# Side-chain changes in a minibinder against a Flavobacteriaceae DUF4919 protein

A phenylalanine on one of the target's helices lies at the heart of this site, with binder side chains gathered around it. The target is a DUF4919 domain-containing protein from Flavobacteriaceae, possibly a single domain of it, and the binder is a 63-residue, three-helix miniprotein. Every structure and binding effect described here is computed by a predictive model, not measured.

Target sequence: MQAFIITIALSLFTAIGLNAQTQYEQEMTRALELWEDQKPEEAANLFERIAGAEAENWLPYYYASQIKIVESFPVTNRAQKEQMLTEAQNLLDKAKNRNADKIEIMILQAMLHTSRLTIDPSTYGMKLAPVISGIYSEASKLAPDNPRLFLSKTEWDMGTAAYYGEDPKKYCPTLEAGLELFAEEDHAPTVAPAWGEERMKKLIEQTCNNK

Starting binder: SSWAEKALELYERFQEKAKELLAKSGGDEEARRQAFMYAIAALFLLVLYSNGFRDDFISGRRR

Modelled complex:
């Protein structure tokens, strides 16, 4: 009788905990699915609503900012692109105020500056290129084994090297080392940042296997 | 598709601008710097287009 009551109580306690975690992860997954379903504005709006309900979680603001940054890259209308990046910066700052992972925030900040650079390279390039390089340099000292940092910094460095006429195949050992970092990464929790491995594989295929 | 098409268009514009600035530069250091910035931006956009940058954020979340 007593062992049965304890077993029931433990099961109820575990189910309550799993249900709460499942609700947050379900909402986060639903927001990511909206982006996959080509509804980036709805996805970002849902992430902001989740952030309102989950005051301690930085990830919803991180993803809302990331969506705006990623979706901004090909935008050609200057006023629209400036507005998207202003909104992305505000969301990024909100994630920082929730004690976000410093390295993931630094990567996202560098991507934001890169998209702003592509608004008008003549105006922004000389100002922002050193800032972007500085962010990646500092982050690499703090977390040399972060696979998303390794990928993002390497992509940035390859762009610079290609301009000077350097053979991008010189980066192949670096890219292969980066793929190993993804293989070693801890995969919890399920909604944490996990992007980059497929992009690393494609980059290796295009850079190292291309004749 | 719309993202990818626009990214490729922007790449092509930056490549043309870089070529234009280099044709003018002669010894003009400022024009060379501007061409450099457009070339870097173009190559970065091409890398992102080619390696599935947008789709990686979308698809990679579901591992």
């Amino acid at each position: 009788m007593q062992a049965f009551i304890i077993t029931i109580a433990l099961s109820l306690f575990t189910a309550i905990g799993l249900n709460a975690q499942t609700q947050y992860e379900q909402e986060m997954t639903r927001a990511l699915e909206l982006w996959e379903d080509q509804k980036p504005e709805e996805a970002a709006n849902l992430f902001e609503r989740i952030a309102g309900a989950e005051a301690e979680n930085w990830l919803p603001y991180y993803y809302a900012s990331q969506i705006k940054i990623v979706e901004s890259f090909p935008v050609t209308n200057r006023a629209q692109k400036e507005q998207m990046l202003t909104e992305a910066q505000n969301l990024l700052d909100k994630a920082k105020n929730r004690n976000a992972d410093k390295i993931e925030i630094m990567i996202l900040q560098a991507m934001l500056h890169t998209s702003r650079l592509t608004i008008d390279p003549s105006t922004y390039g000389m100002k922002l290129a050193p800032v972007i390089s500085g962010i990646y340099s500092e982050a690499s000292k703090l977390a040399p084994d972060n696979p998303r940092l390794f990928l993002s910094k390497t992509e940035w460095d390859m762009g610079t090297a290609a301009y000077y006429g350097e053979d991008p195949k010189k980066y192949c050992p670096t890219l292969e080392a980066g793929l190993e970092l993804f293989a070693e990464e801890d995969h919890a929790p399920t909604v944490a940042p996990a992007w980059g491995e497929e992009r690393m594989k494609k980059l290796i295929e295009q850079t190292c296997n291309n004749k | 598709s719309s993202w990818a098409e626009k990214a490729l268009e922007l790449y092509e514009r930056f490549q043309e601008k870089a070529k234009e600035l280099l044709a003018k530069s002669g010894g003009d250091e400022e024009a060379r710097r501007q061409a450099f910035m457009y070339a870097i931006a173009a190559l970065f956009l091409l890398v992102l287009y080619s390696n599935g940058f947008r789709d990686d954020f979308i698809s990679g979340r579901r591992r």

The binder's first helix lies against target P74, its second runs from target M126 past the central F73 to Q206, and its third reaches target W35. Mutations always refer to the binder. Each variant is built on and compared with the reference, the best design so far.

## 1. F14M+F53M

Binder F14 rests on target T118 and P121, while binder F53 sits among target V70, F73, M111 and R199. With both replaced, predicted binding is greatly reduced. The model finds no reliable placement for the variant. Flexible methionines may fill these spaces less well than rigid rings, though either loss could be responsible.

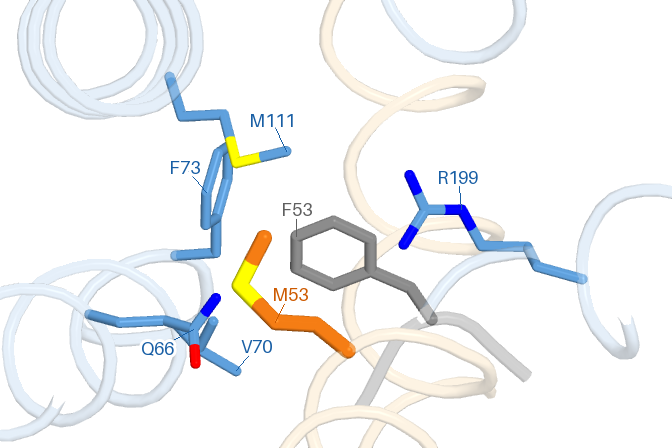
F53M laid onto the reference pose near target V70, F73, M111 and R199, with the old side chain gray, the new one orange and target residues blue. Each close-up shows one of several predicted models, with close polar atoms joined by dashes; only those that persist from model to model count as bonds in the text.

## 2. F36Y+R61D

Binder F36 touches target Y163, and R61, in the binder's tail, lies against target L32 and Y63. This variant is less likely to bind, by the model. Y36 keeps its partner, but D61 only grazes target H187 and A194, and the salt bridge from binder D56 to target R199 disappears. A short, acidic side chain may be a poor substitute for arginine near target E36.

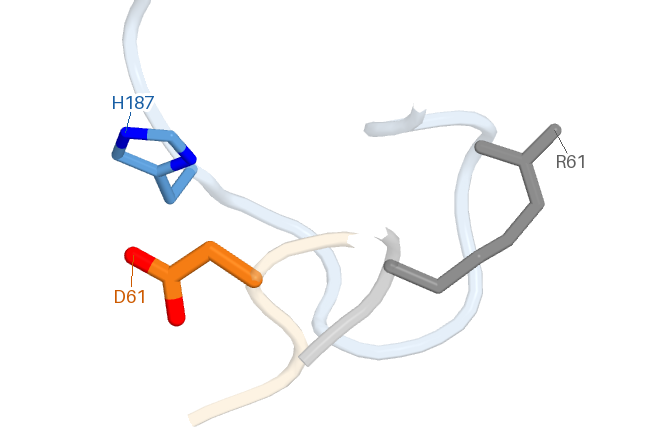
R61D near target H187, with the old binder laid onto the new pose.

## 3. N51Q+F53E

Binder N51 hydrogen-bonds to target E155 and, like F53, touches target R199. The pair is predicted to diminish binding sharply. No dependable pose emerges. Placing a carboxylate in the largely nonpolar pocket of F53 is a plausible cause, although the longer glutamine may contribute.

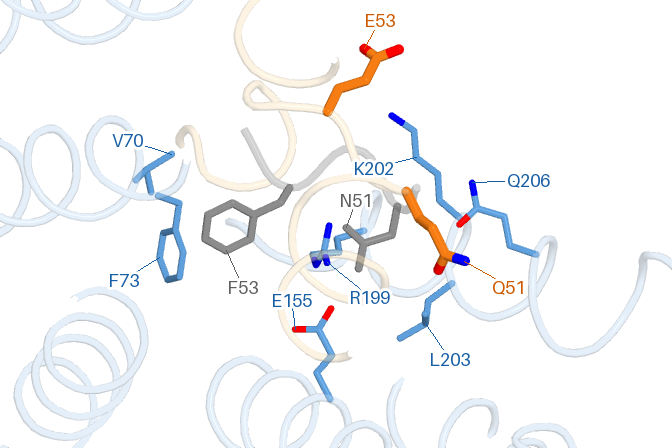
N51Q+F53E among target V70, F73, E155 and R199.

## 4. W3Y+M37F

Binder W3 hydrogen-bonds to the backbone of target V70 and leans on E71 and P74; binder M37 covers target P121, G125 and M126. The variant is predicted to bind more weakly. Both new rings keep these contacts, and F37 adds target A129. Elsewhere, binder F44 leaves target W156 and binder N51 loses its bond to target E155, hinting at a small change in how the second helix sits.

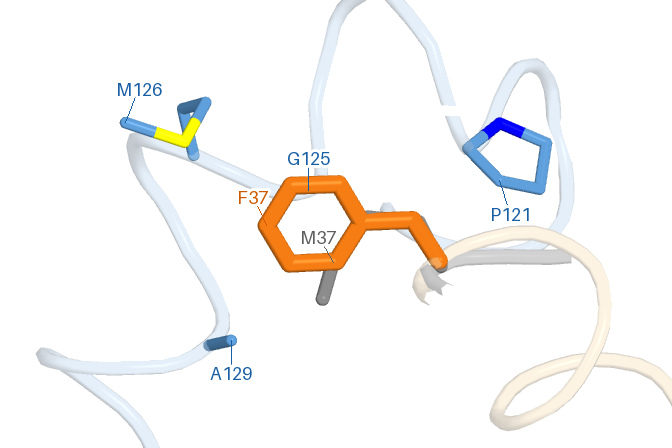
M37F beside target P121, G125, M126 and A129.

## 5. M37I+F53I

Isoleucines replace binder M37, on the target's P121–M126 stretch, and F53, in the pocket beside target F73. By the model, the result is far less likely to bind. I37 trades target M126 for L117, and I53 retains only target R199, abandoning V70, F73 and M111. Isoleucine probably lacks the reach needed at one or both positions.

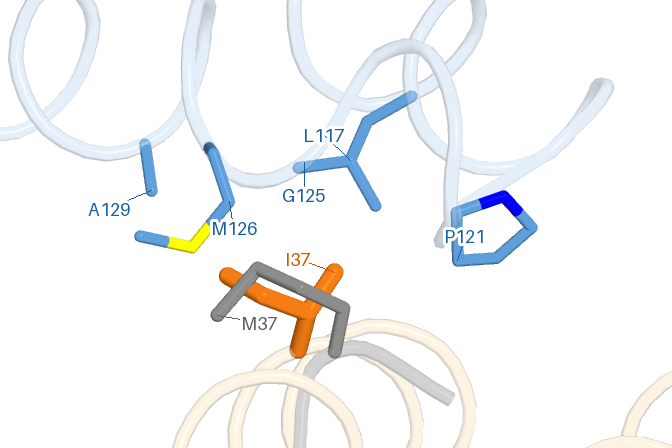
M37I with target L117, P121, G125 and M126.

## 6. Y38I+S50L

Binder Y38 lies over target P121 and S122, and the backbone of binder S50 hydrogen-bonds to target Q206. Predicted binding is much reduced. The variant has no trustworthy pose to inspect. Losing a ring against the proline could explain this, as could crowding the glutamine with leucine.

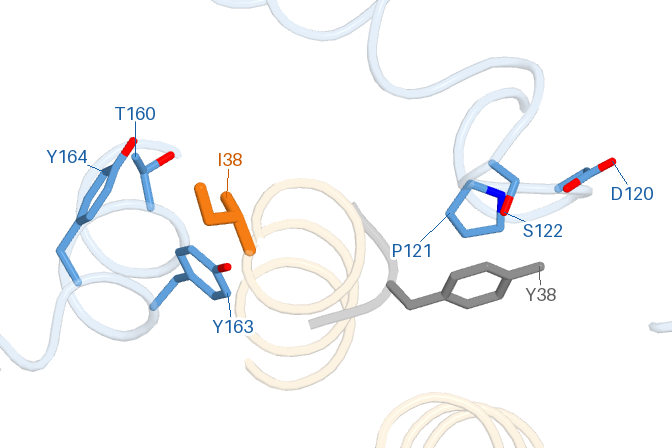
Y38I laid onto the reference pose near target D120, P121 and S122.

## 7. F36Y+N51T

Binder F36, against target Y163, again gains a hydroxyl, now while N51, bonded to target E155, becomes threonine. Together they are predicted to boost binding, and the variant becomes the reference. Y36 stays on Y163. T51 gives up E155 but nestles against target R199, K202 and L203, while binder S50 adds a side-chain bond to target Q206. Threonine's methyl group may suit the aliphatic parts of those residues, though its contribution is not isolated.

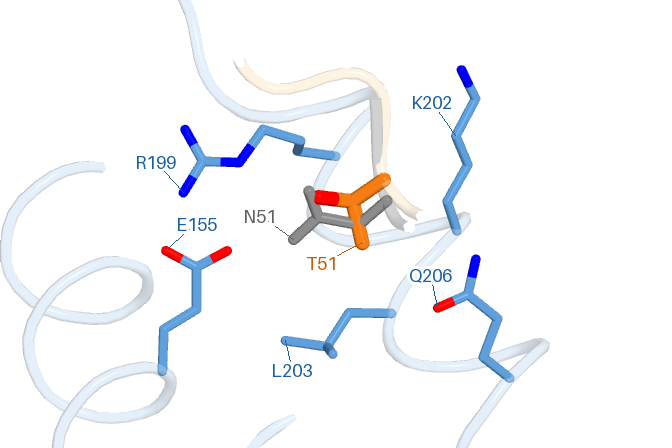
N51T among target E155, R199, K202, L203 and Q206.

## 8. M37I+R54N

Binder M37 adjoins target P121, and binder R54 touches target V70, hydrogen-bonds to Q38 and forms a salt bridge with E71. The variant is predicted to bind far more weakly. The binder shifts, moving I37 to target Y163, while N54 bonds to target Q38 and the W35 backbone. These bonds apparently cannot offset the lost charge pair and the vacated patch around P121.

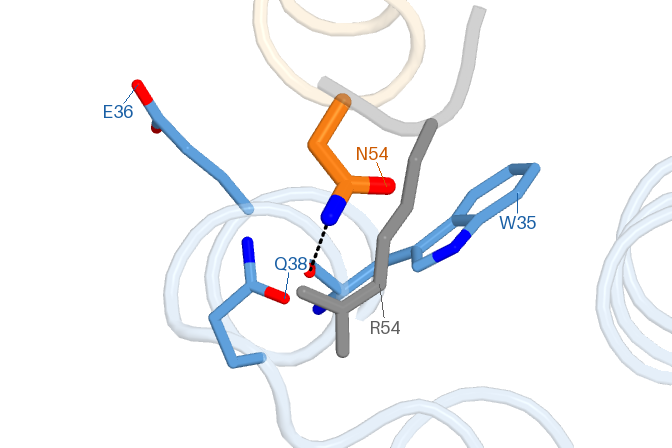
R54N near target W35, E36 and Q38, with the old binder laid onto the new pose.

## 9. R13P+S50V

Binder R13 only brushes target T76, whereas binder S50 bonds to target Q206 through both backbone and side chain. These mutations are predicted to diminish binding greatly. P13 makes no lasting contact, and V50 touches Q206 without hydrogen-bonding. Proline may distort the first helix, so the serine's loss cannot take sole blame.

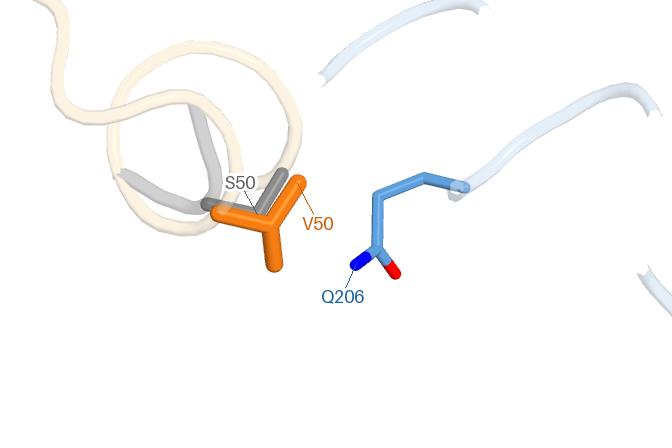
S50V beside target Q206.

## 10. K6E+I58V

Binder K6 rests on target P74, and binder I58 on target W35 and E36. Predicted binding is essentially unchanged, so the reference stands. Both replacements keep the same partners, although binder F53 loses target M111. The charge at position 6 seems to matter little, and valine appears large enough at 58.

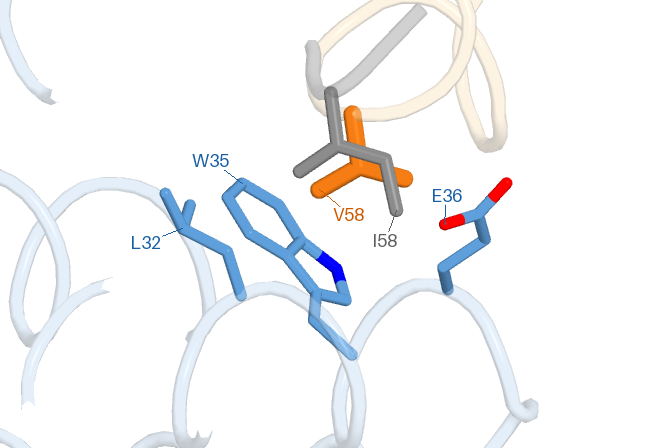
I58V near target L32, W35 and E36.

## 11. K6I+R33M

Nonpolar residues replace binder K6, on target P74, and R33, on target M126. The model rates this variant much less likely to bind. Both contacts persist, so the interface offers no clear explanation.

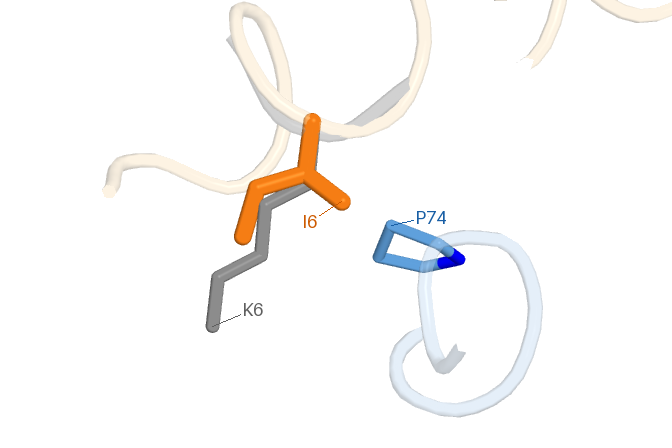
K6I beside target P74.

## 12. Y38W+L45F

Binder Y38 covers target P121 and S122, while binder L45 hardly reaches target F73. With both enlarged, the variant is predicted to bind more tightly and takes over as the reference. W38 stays against P121 and hydrogen-bonds to S122, and F45 now meets both F73 and target T118. The larger rings probably fill spare room, with the indole also supplying a hydrogen-bond donor; their separate effects are unknown.

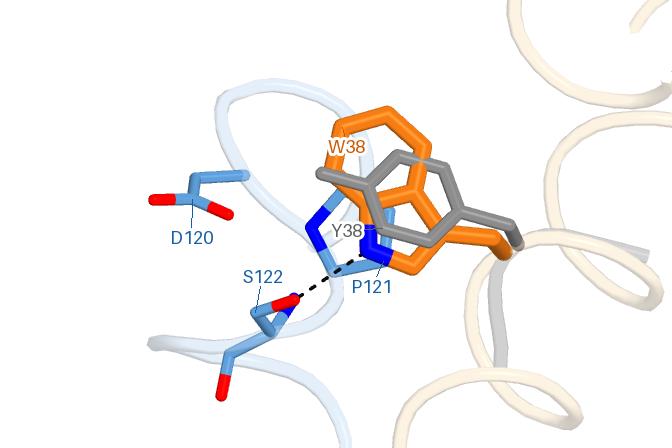
Y38W with target D120, P121 and S122.

## 13. Q34I+F57I

Binder Q34 touches target S122, and binder F57 sits among target W35, Q66, V70, M111 and W195. Predicted binding is improved, and both mutations are carried forward. I34 remains on S122, I57 keeps all its partners except M111, and binder I40 regains target T160. A compact side chain may fit more easily between the tryptophans, but the contacts do not settle the cause.

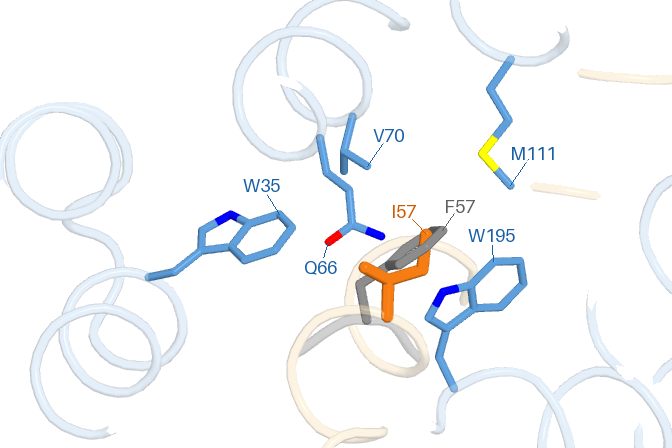
F57I among target W35, Q66, V70, M111 and W195.

## 14. E12K+A18S

Neither E12 nor A18, in the binder's first helix, makes steady contact with the target. The variant is about as likely to bind as the reference, by the model, and is not retained. The new residues also stay clear of the target, which probably explains the tolerance.

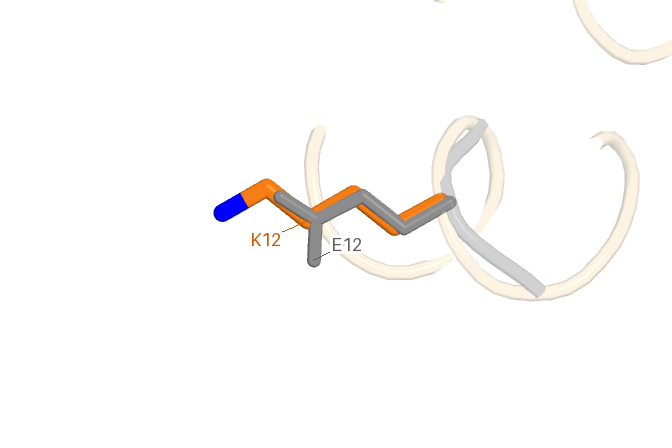
E12K, with no target residue close enough to be drawn.

## 15. W3Y+F44I

Binder W3 bonds to the target V70 backbone beside P74, and binder F44 touches target F73 and T114. Predicted binding holds roughly level, leaving the reference in place. Y3 preserves the hydrogen bond, and I44 keeps both partners and adds target T118, while binder F45 loses F73. Gains and losses may cancel. The decline in variant 4 therefore does not follow from W3Y in every setting.

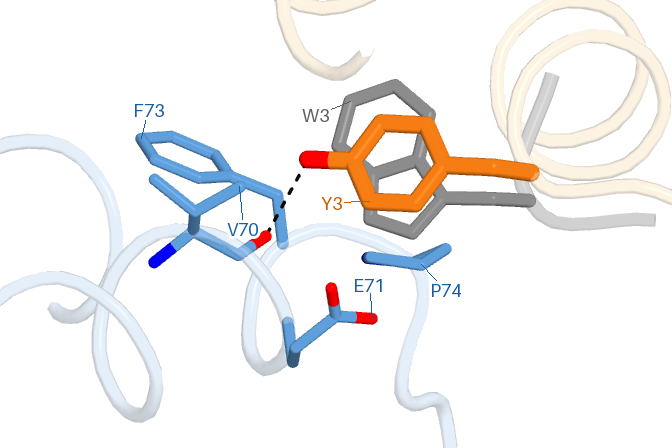
W3Y near target V70, E71, F73 and P74.

## 16. I34Q+R61W

Binder I34, on target S122, reverts to glutamine, and R61, on target L32, becomes tryptophan. The variant is predicted to bind about as tightly, and the reference is kept. Q34 still touches S122, while W61 spreads over target T29, L32, E33 and E36, hydrogen-bonding to the last. This hints that F57I mattered more in variant 13, unless W61 masks a loss here.

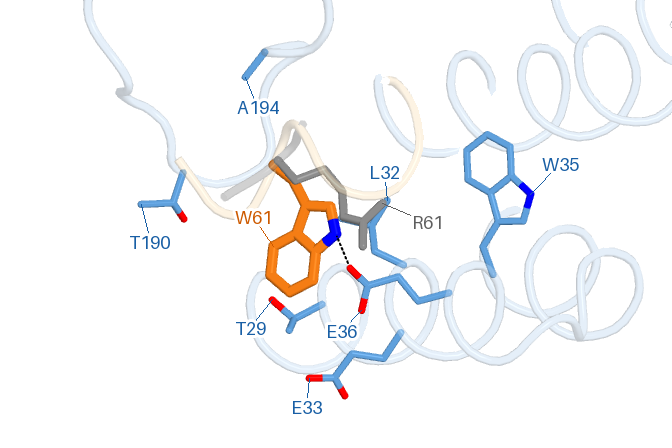
R61W near target T29, L32, E33 and E36.

## 17. M37F+R61W

Binder M37 now spans target P121, G125, M126 and A129, and binder R61 touches target L32. Predicted binding is again little changed, so neither mutation is adopted. F37 matches the methionine's contacts, and W61 covers target T29, L32, E33 and E36. Extra contact from a presumably mobile tail seems to bring little benefit.

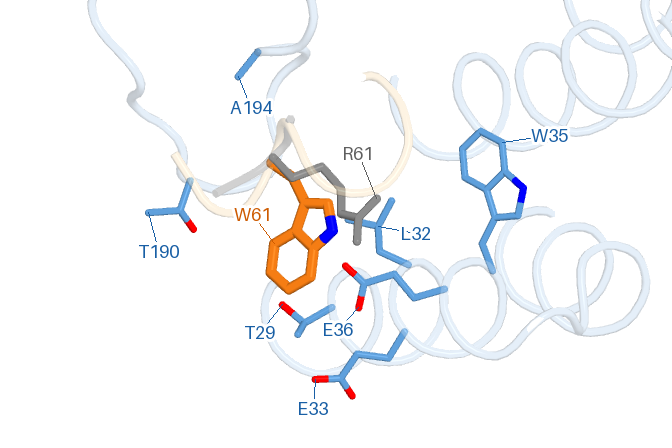
R61W beside target T29, L32, E33 and E36, in the variant carrying M37F.

## What the predictions favor

The best design is variant 13, which carries Q34I+F36Y+Y38W+L45F+N51T+F57I. It has a confidently modelled interface and is predicted to bind far more tightly than the starting binder.

Final binder: SSWAEKALELYERFQEKAKELLAKSGGDEEARRIAYMWAIAALFFLVLYSTGFRDDIISGRRR

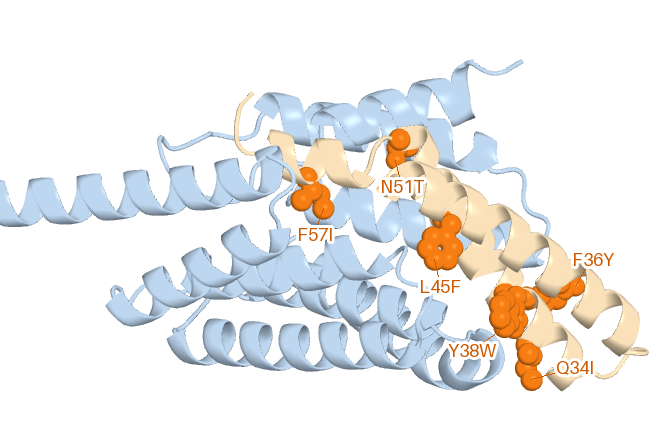
The final complex, with the target pale blue, the binder pale orange and side chains that differ from the start as orange spheres.

Because mutations came in pairs, preferences at single positions are inferences. The predictions favor a nonpolar core around target F73, supplied by binder F53, F45, L48 and a hydrophobic residue at 44. Every variant replacing F53 fares far worse, whereas position 57, between target W35 and W195, accepts isoleucine. Around target P121, the favored residues are a large aromatic at binder position 38, preferably able to bond to target S122, and methionine at 37, where phenylalanine gives mixed results. Binder F14 completes this patch.

At the polar margins, the predictions favor binder S50 against target Q206, T51 against target R199, K202 and L203, and R54 paired with target E71. Binder W3 hydrogen-bonds to the target V70 backbone, a role tyrosine can also fill.

Changes to avoid, on this evidence, are smaller or charged residues at 53, isoleucine at 37 or 38, aliphatic residues at 50, loss of the charge at 54, aspartate at 61, proline within the first helix and the K6I+R33M combination. A larger footprint at position 61 brings no predicted gain.